The target is the putative prophage maintenance system killer protein from Legionella.

Target sequence: MELIFLTVEDVVFIQSEILSNASATDIGKLESALKRAEQYHHYENINDIIELTAIYIIGIAKAHAFPDGNKRTAFLSATYFLDLNGYALEENSELPDIIEKAASGVVDRERLVELLKPYIFSNE

Starting antibody Fv, numbered sequentially along each chain: VH: QVQLVQSGAEVKKPGSSVKVSCKASGYTFSSLGLEWVRQAPGQGLEWMGIIYPTLGLTDYNQRFKGRVTITADESTSTAYMELSSLRSEDTAVYYCARLPFLRGNSDNLWGQGTLVTVSS VL: DIVMTQTPLSLSVTPGQPASISCRSSQSVALLPNMTLLHWYLQKPGQSPQLLIYEVSKRFSGVPDRFSGSGSGTDFTLKISRVEAEDVGVYYCMQNRQLPITFGQGTKLEIK

The two are predicted to dock like this:
Amino acid sequence: MELIFLTVEDVVFIQSEILSNASATDIGKLESALKRAEQYHHYENINDIIELTAIYIIGIAKAHAFPDGNKRTAFLSATYFLDLNGYALEENSELPDIIEKAASGVVDRERLVELLKPYIFSNE
Amino acid sequence: QVQLVQSGAEVKKPGSSVKVSCKASGYTFSSLGLEWVRQAPGQGLEWMGIIYPTLGLTDYNQRFKGRVTITADESTSTAYMELSSLRSEDTAVYYCARLPFLRGNSDNLWGQGTLVTVSS
Amino acid sequence: DIVMTQTPLSLSVTPGQPASISCRSSQSVALLPNMTLLHWYLQKPGQSPQLLIYEVSKRFSGVPDRFSGSGSGTDFTLKISRVEAEDVGVYYCMQNRQLPITFGQGTKLEIK
């Protein structure tokens, strides 16, 4: 199955739906963050959907596109990435804290993968 | 097949509340946002609010001044819209819908509508 | 709130003739240079609204090519090159650039 990756347009639209005046996006930083997931897939042969999702969450959360909403944007973008590829992310009250820790560097990618795994499943 | 199926018509008195259900079938309910739109008889379309079930995030049109509450139950793939302190001008057809989000094809889905009549 | 203003509010057309509907927004609905969040719906009698055009000019799947959209900034147009009987209904423009999502007042299309 060929993976479907997020575009800048996907993430900017998602951000605009969360914030009513989503006008200040650092497109260059966001584009670099999104390209990183594709680079890991192509050059390091990472095909695991959970790992690619973790790369997206960290990259988007750290893109600093807006003063607020970056973590919610990362989470919703991750949900969309999973949906595009036939997966789902189950809602739970722990995810906001997990994403905050990943964004601040307290949780690294490897730990984030472990923390996300129980909540990601195939739509069969 | 993908569809949104809403609860049946209701007749209500002013001052009461109504809760309309919207059951999703044929797609994963926990995915992206689900919206509510109403249409008074012979009138245009008015957006009421949105829920993102995965985030538990809601946003509402301020014209309803907190009278609207949107919720979702992932276990039954059902969303709900509750409108309180009903007035005669709340008589309308209420729709749940997925409005254009991204990539076009997955975001043109409307429920059949639920008529709510508010009269004394 | 972004106010969406449609003209005309009613349109009576001989079958086979063109029709044109204007929509003006009170402020820009562009999110990115190549992404303007202006959409068109048709509500046929007794039915739920259905998407015709998204992002100004992109036809939704299954929509005939006699429907076209154009515009930029705050001024947008829906055109029907040859009106057919099944085109009867109320046409709405809609923006989701910013919350609340808002619709135009609607344009009722009738056959003469």

All structures and binding outcomes here were computed, and none rests on an experiment.

In the first step, the heavy Phe101Met, light Leu37Lys form of the binder was predicted to grip the target about as tightly as the start. In CDR-H3, methionine kept the ring's contact with target Phe13 but exchanged Ile14 and Tyr80 for Glu17. The lysine lay against target Phe13, as the leucine had. The starting design remained the baseline.

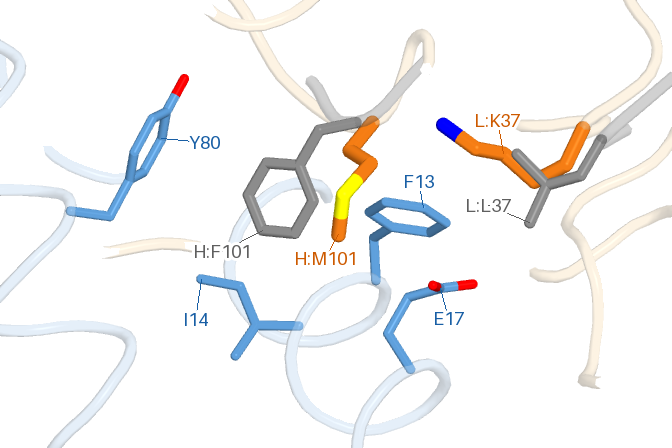
Heavy Phe101Met and light Leu37Lys beside target Phe13, Ile14, Glu17 and Tyr80, with old side chains gray, new ones orange and target residues blue. Only one of the repeated predictions is pictured each time, with dashes for its possible hydrogen bonds; only those that persist from model to model count as bonds in the text.

In the heavy Thr54Ile, light Leu99Lys variant, predicted recognition of the target was better. The CDR-H2 threonine had rested on target Phe75, and isoleucine also reached Leu89 and Glu91. In CDR-L3, where leucine had only grazed target Glu17, lysine formed a salt bridge to it and a hydrogen bond to its backbone. An unfavorable approach between heavy Glu35 and that glutamate also disappeared. Both the extra packing and the charge pairing plausibly helped, and the pair became the baseline.

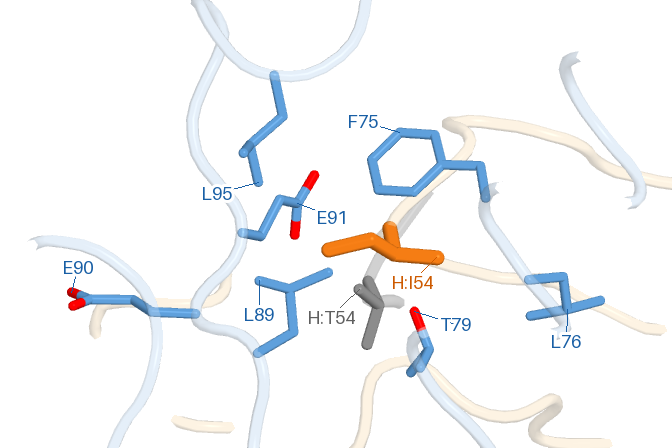
Heavy Thr54Ile with target Phe75, Leu89 and Glu91.

The next step, heavy Leu55Trp with light Leu31Phe, made the modelled binder stick less tightly. Heavy Leu55 had nestled among target Ile18, Phe75 and Leu76. Tryptophan kept only Phe75 of these, meeting Arg72 and Pro96 instead, while neighboring heavy Ile54 lost target Leu89. The light-chain phenylalanine retained the leucine's partners, so the bulky indole seemed the likelier cause.

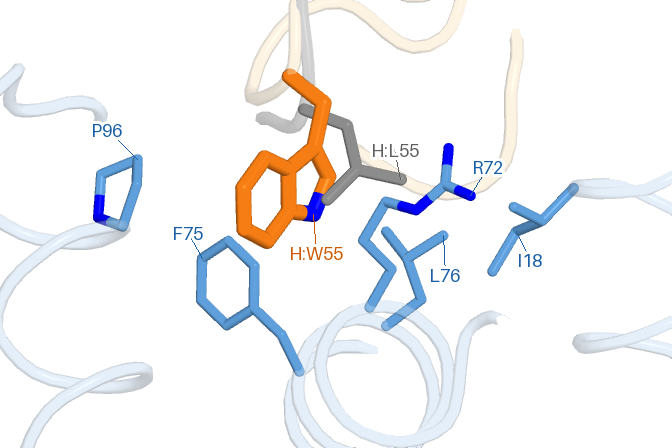
Heavy Leu55Trp with target Ile18, Arg72, Phe75, Leu76 and Pro96.

When heavy Arg103Lys and light Leu31Val were introduced, the predicted complex was weaker. Lysine preserved the salt bridge to target Asp10 and the hydrogen bond to the Phe5 backbone, and touched Leu84, but the main-chain bond to Tyr80 was gone. In CDR-L1, the shorter valine held target Val12 and let go of Phe13 and Ser16. Either loss could have mattered.

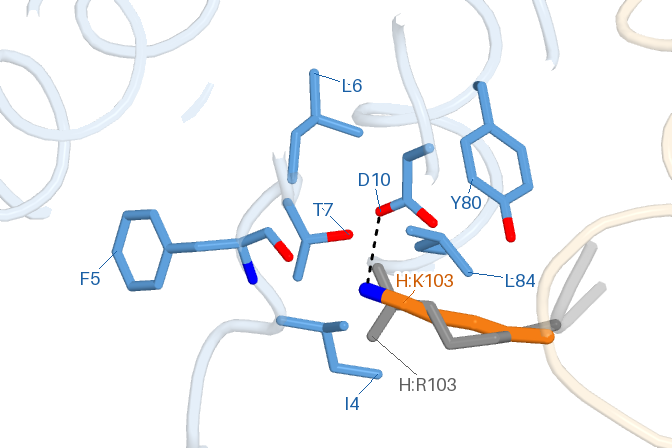
Heavy Arg103Lys with target Phe5, Asp10, Tyr80 and Leu84.

The form carrying light Met35Leu and light Lys99Leu had a looser predicted grip. Light Leu35 sat against target Glu9 as methionine had, but light Leu99 gave up both polar links to target Glu17. Heavy Leu102 also slipped off target Ile14 and Tyr80. The result fitted the idea that the lysine's charge was useful.

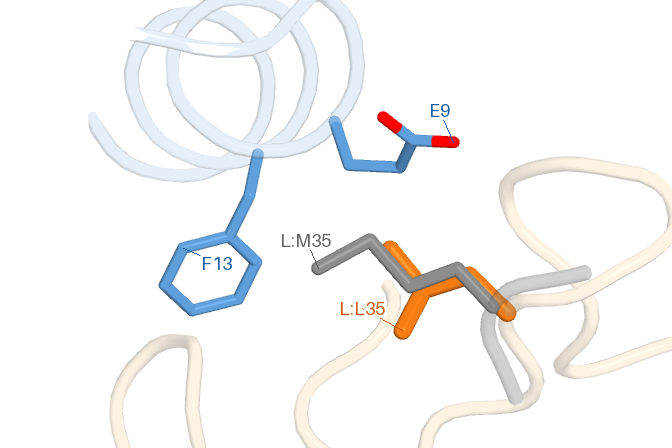
Light Met35Leu with target Glu9 and Phe13.

With heavy Leu57Met and light Asn34Lys, computed recognition was essentially intact. Methionine settled against target Ile18, which leucine had merely brushed, while lysine lost the asparagine's hydrogen bond to target Glu9 and found no lasting partner. Gain and loss may have cancelled, or both may have been minor. Neither change was kept.

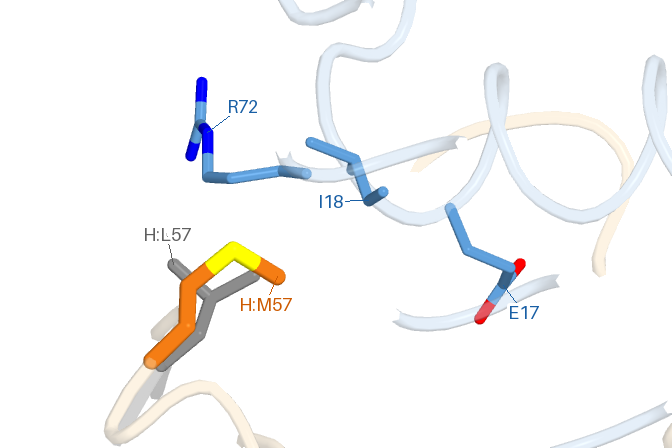
Heavy Leu57Met with target Glu17, Ile18 and Arg72.

Pairing heavy Leu57Met with light Asn34Tyr left the modelled binder sticking much as before. This time methionine reached target Ile18 and Arg72, and tyrosine both hydrogen-bonded to target Glu9 and leaned on it. Extra contact at these positions apparently bought little, and the baseline stood.

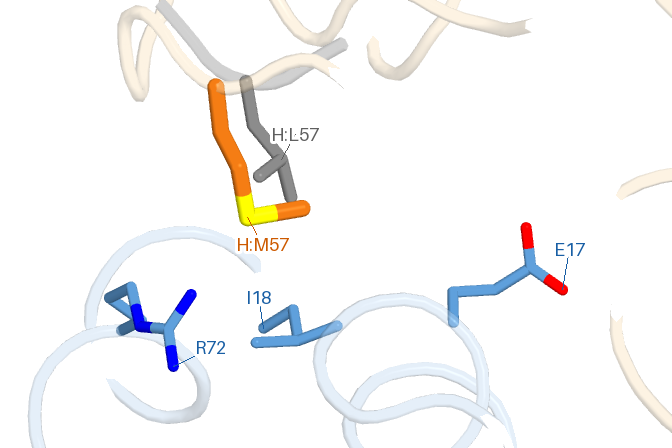
Heavy Leu57Met, from the pairing with light Asn34Tyr, beside target Glu17, Ile18 and Arg72.

When heavy Leu57Asn and light Lys99Arg went in, the computed complex was weaker. Asparagine lost the leucine's glancing touch on target Ile18. Arginine reproduced the lysine's bonds to target Glu17, yet heavy Glu35 again sat close to that acid. Repulsion or the loss of a nonpolar side chain might have been responsible, although the contacts differed little.

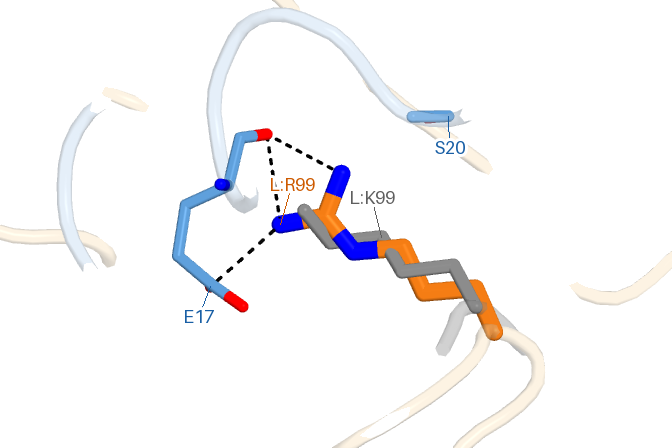
Light Lys99Arg with target Glu17 and Ser20.

The heavy Arg103Leu, light Leu31Thr form was predicted to grip far less tightly. It could not be placed reliably on the target, so any explanation rested on the old contacts. Leucine could not have replaced the arginine's salt bridge to target Asp10 or its side-chain bond to the Phe5 backbone. Threonine, small and polar, was probably also a poor match for target Val12 and Phe13.

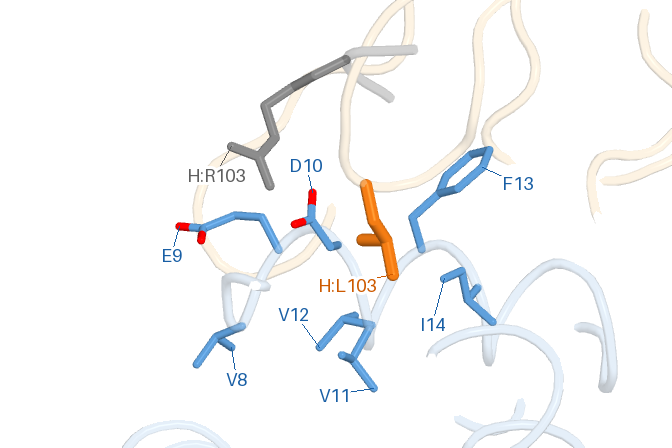
Heavy Arg103Leu, laid onto the baseline's pose, with target Val8 through Ile14.

In the heavy Pro53Asn, heavy Phe101Lys variant, predicted recognition was about the same. Heavy position 53 hardly met target Glu91 with either side chain. Lysine stayed on target Phe13 and traded the ring's contacts with Ile14 and Tyr80 for a salt bridge to Glu17, while heavy Leu32 picked up target Ile14. It looked like an even exchange, and it was not carried forward.

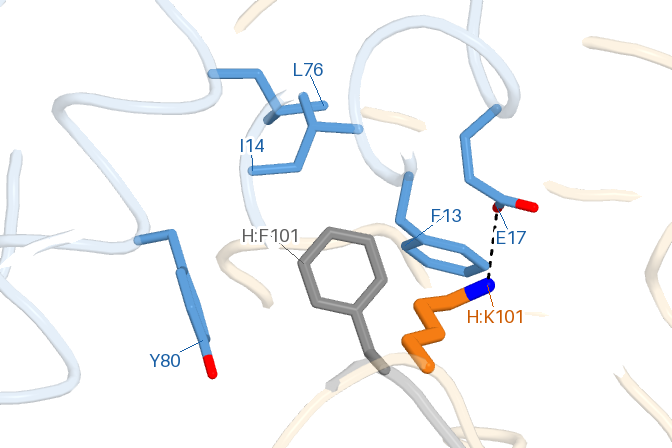
Heavy Phe101Lys with target Phe13, Ile14, Glu17 and Tyr80.

Heavy Leu57Met with light Arg97Trp made the binder stick less tightly in the model. Methionine again lay on target Ile18. The CDR-L3 arginine had only skimmed target Asn21, and tryptophan made no consistent contact. Since the methionine had been tolerated twice, suspicion fell on the tryptophan, but the contacts did not explain the decline.

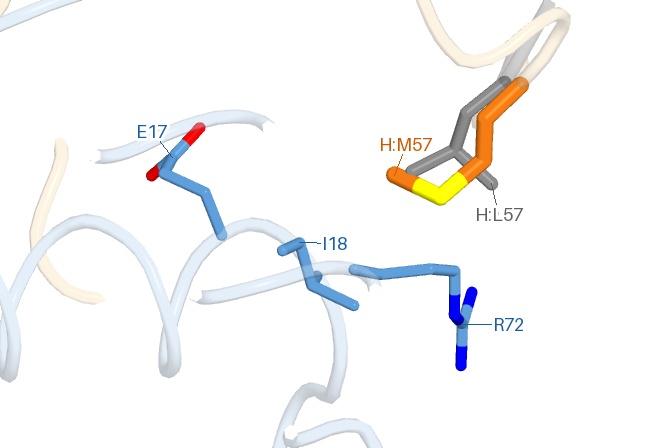
Heavy Leu57Met, from the pairing with light Arg97Trp, beside target Glu17, Ile18 and Arg72.

When heavy Phe101Ile and light Met35Gln were introduced, the predicted complex was about as tight as the baseline. Isoleucine kept only target Tyr80, and heavy Leu102 and Arg103 both shed contacts. Glutamine stayed against target Glu9 and added a hydrogen bond to its backbone, perhaps compensating. The baseline was unchanged.

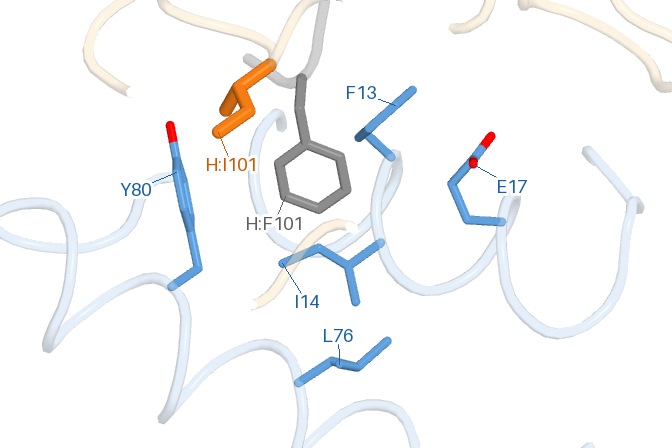
Heavy Phe101Ile with target Phe13, Ile14 and Tyr80.

The heavy Tyr52Phe, heavy Phe101Ile form was predicted to grip more tightly. Removing the CDR-H2 hydroxyl cost a hydrogen bond to target Glu17, though the ring still lay against Glu17 and Leu76. Isoleucine gave up the old ring's packing and scarcely reached target Phe13. Heavy Ser31 gained target Thr79, but heavy Arg103 lost its bond to target Tyr80, and heavy Glu35 again approached target Glu17. These contacts did not readily explain the gain, although a less polar ring may have suited the surface around target Leu76. Both changes entered the baseline.

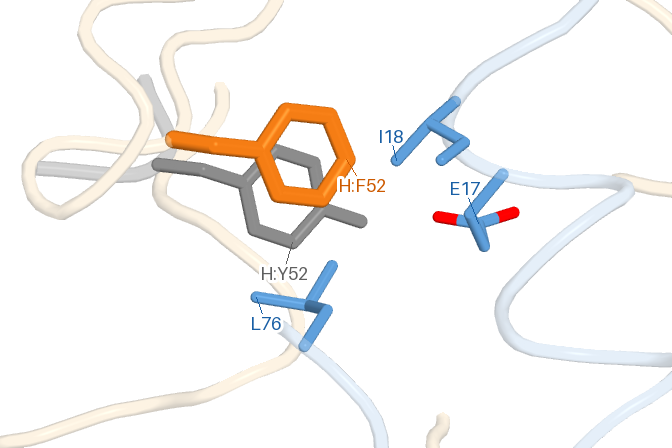
Heavy Tyr52Phe with target Glu17, Ile18 and Leu76.

In the step combining heavy Ser31Leu and light Gln98His, modelled recognition was poorer. The CDR-H1 serine had fitted against target Thr79 and Tyr80. Leucine kept Tyr80 but swapped Thr79 for Asp83, possibly an awkward neighbor for a hydrophobic group. Light position 98 made no lasting contact either way, while light Asn34 lost its packing against target Glu9. Both changes were dropped.

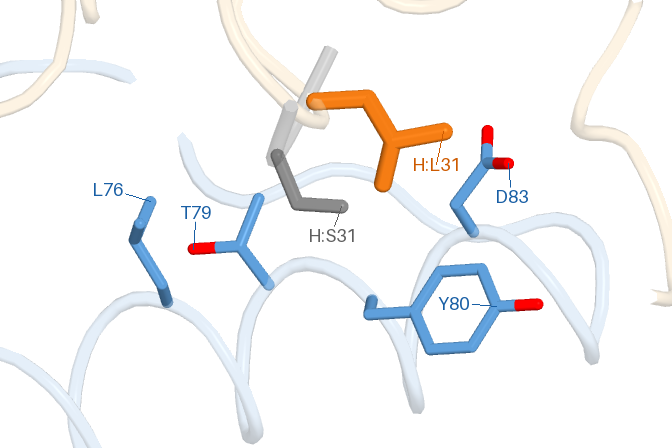
Heavy Ser31Leu with target Thr79, Tyr80 and Asp83.

The best design overall thus carried heavy Tyr52Phe, Thr54Ile and Phe101Ile together with light Leu99Lys. It was predicted to bind far better than the start, with a confidently modelled interface.

Final sequence: VH: QVQLVQSGAEVKKPGSSVKVSCKASGYTFSSLGLEWVRQAPGQGLEWMGIIFPILGLTDYNQRFKGRVTITADESTSTAYMELSSLRSEDTAVYYCARLPILRGNSDNLWGQGTLVTVSS VL: DIVMTQTPLSLSVTPGQPASISCRSSQSVALLPNMTLLHWYLQKPGQSPQLLIYEVSKRFSGVPDRFSGSGSGTDFTLKISRVEAEDVGVYYCMQNRQKPITFGQGTKLEIK

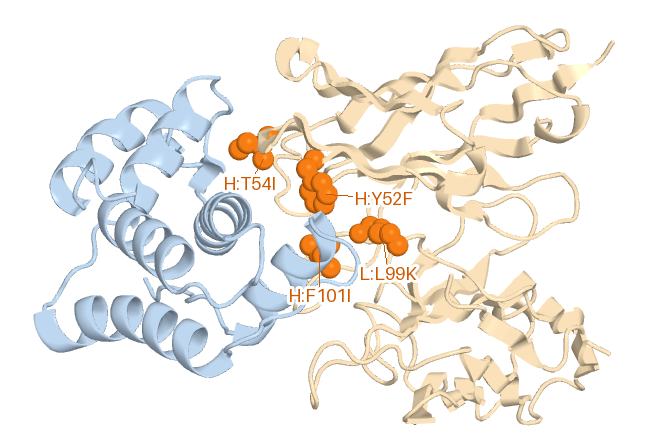
The whole final complex, with the target pale blue, the binder pale orange and the side chains that differ from the start as orange spheres.

Taken together, the predictions favored two positive charges set among hydrophobic contacts: heavy Arg103 at target Asp10, and light Lys99 at target Glu17. They favored nonpolar heavy Phe52, Ile54 and Leu55 over the patch formed by target Phe75, Leu76 and Leu89, leucine at light 31 against target Val12 and Phe13, and a small residue at heavy 31. Heavy Leu102 and light Leu32 also carried packing but were never varied, whereas heavy 101 and light 34 accepted quite different side chains.

Because changes came in pairs, the warnings for individual positions were inferences. The predictions disfavored variants that removed either positive charge or even exchanged lysine and arginine there, shortened light Leu31, or added bulk at heavy 31, heavy 55 or light 97.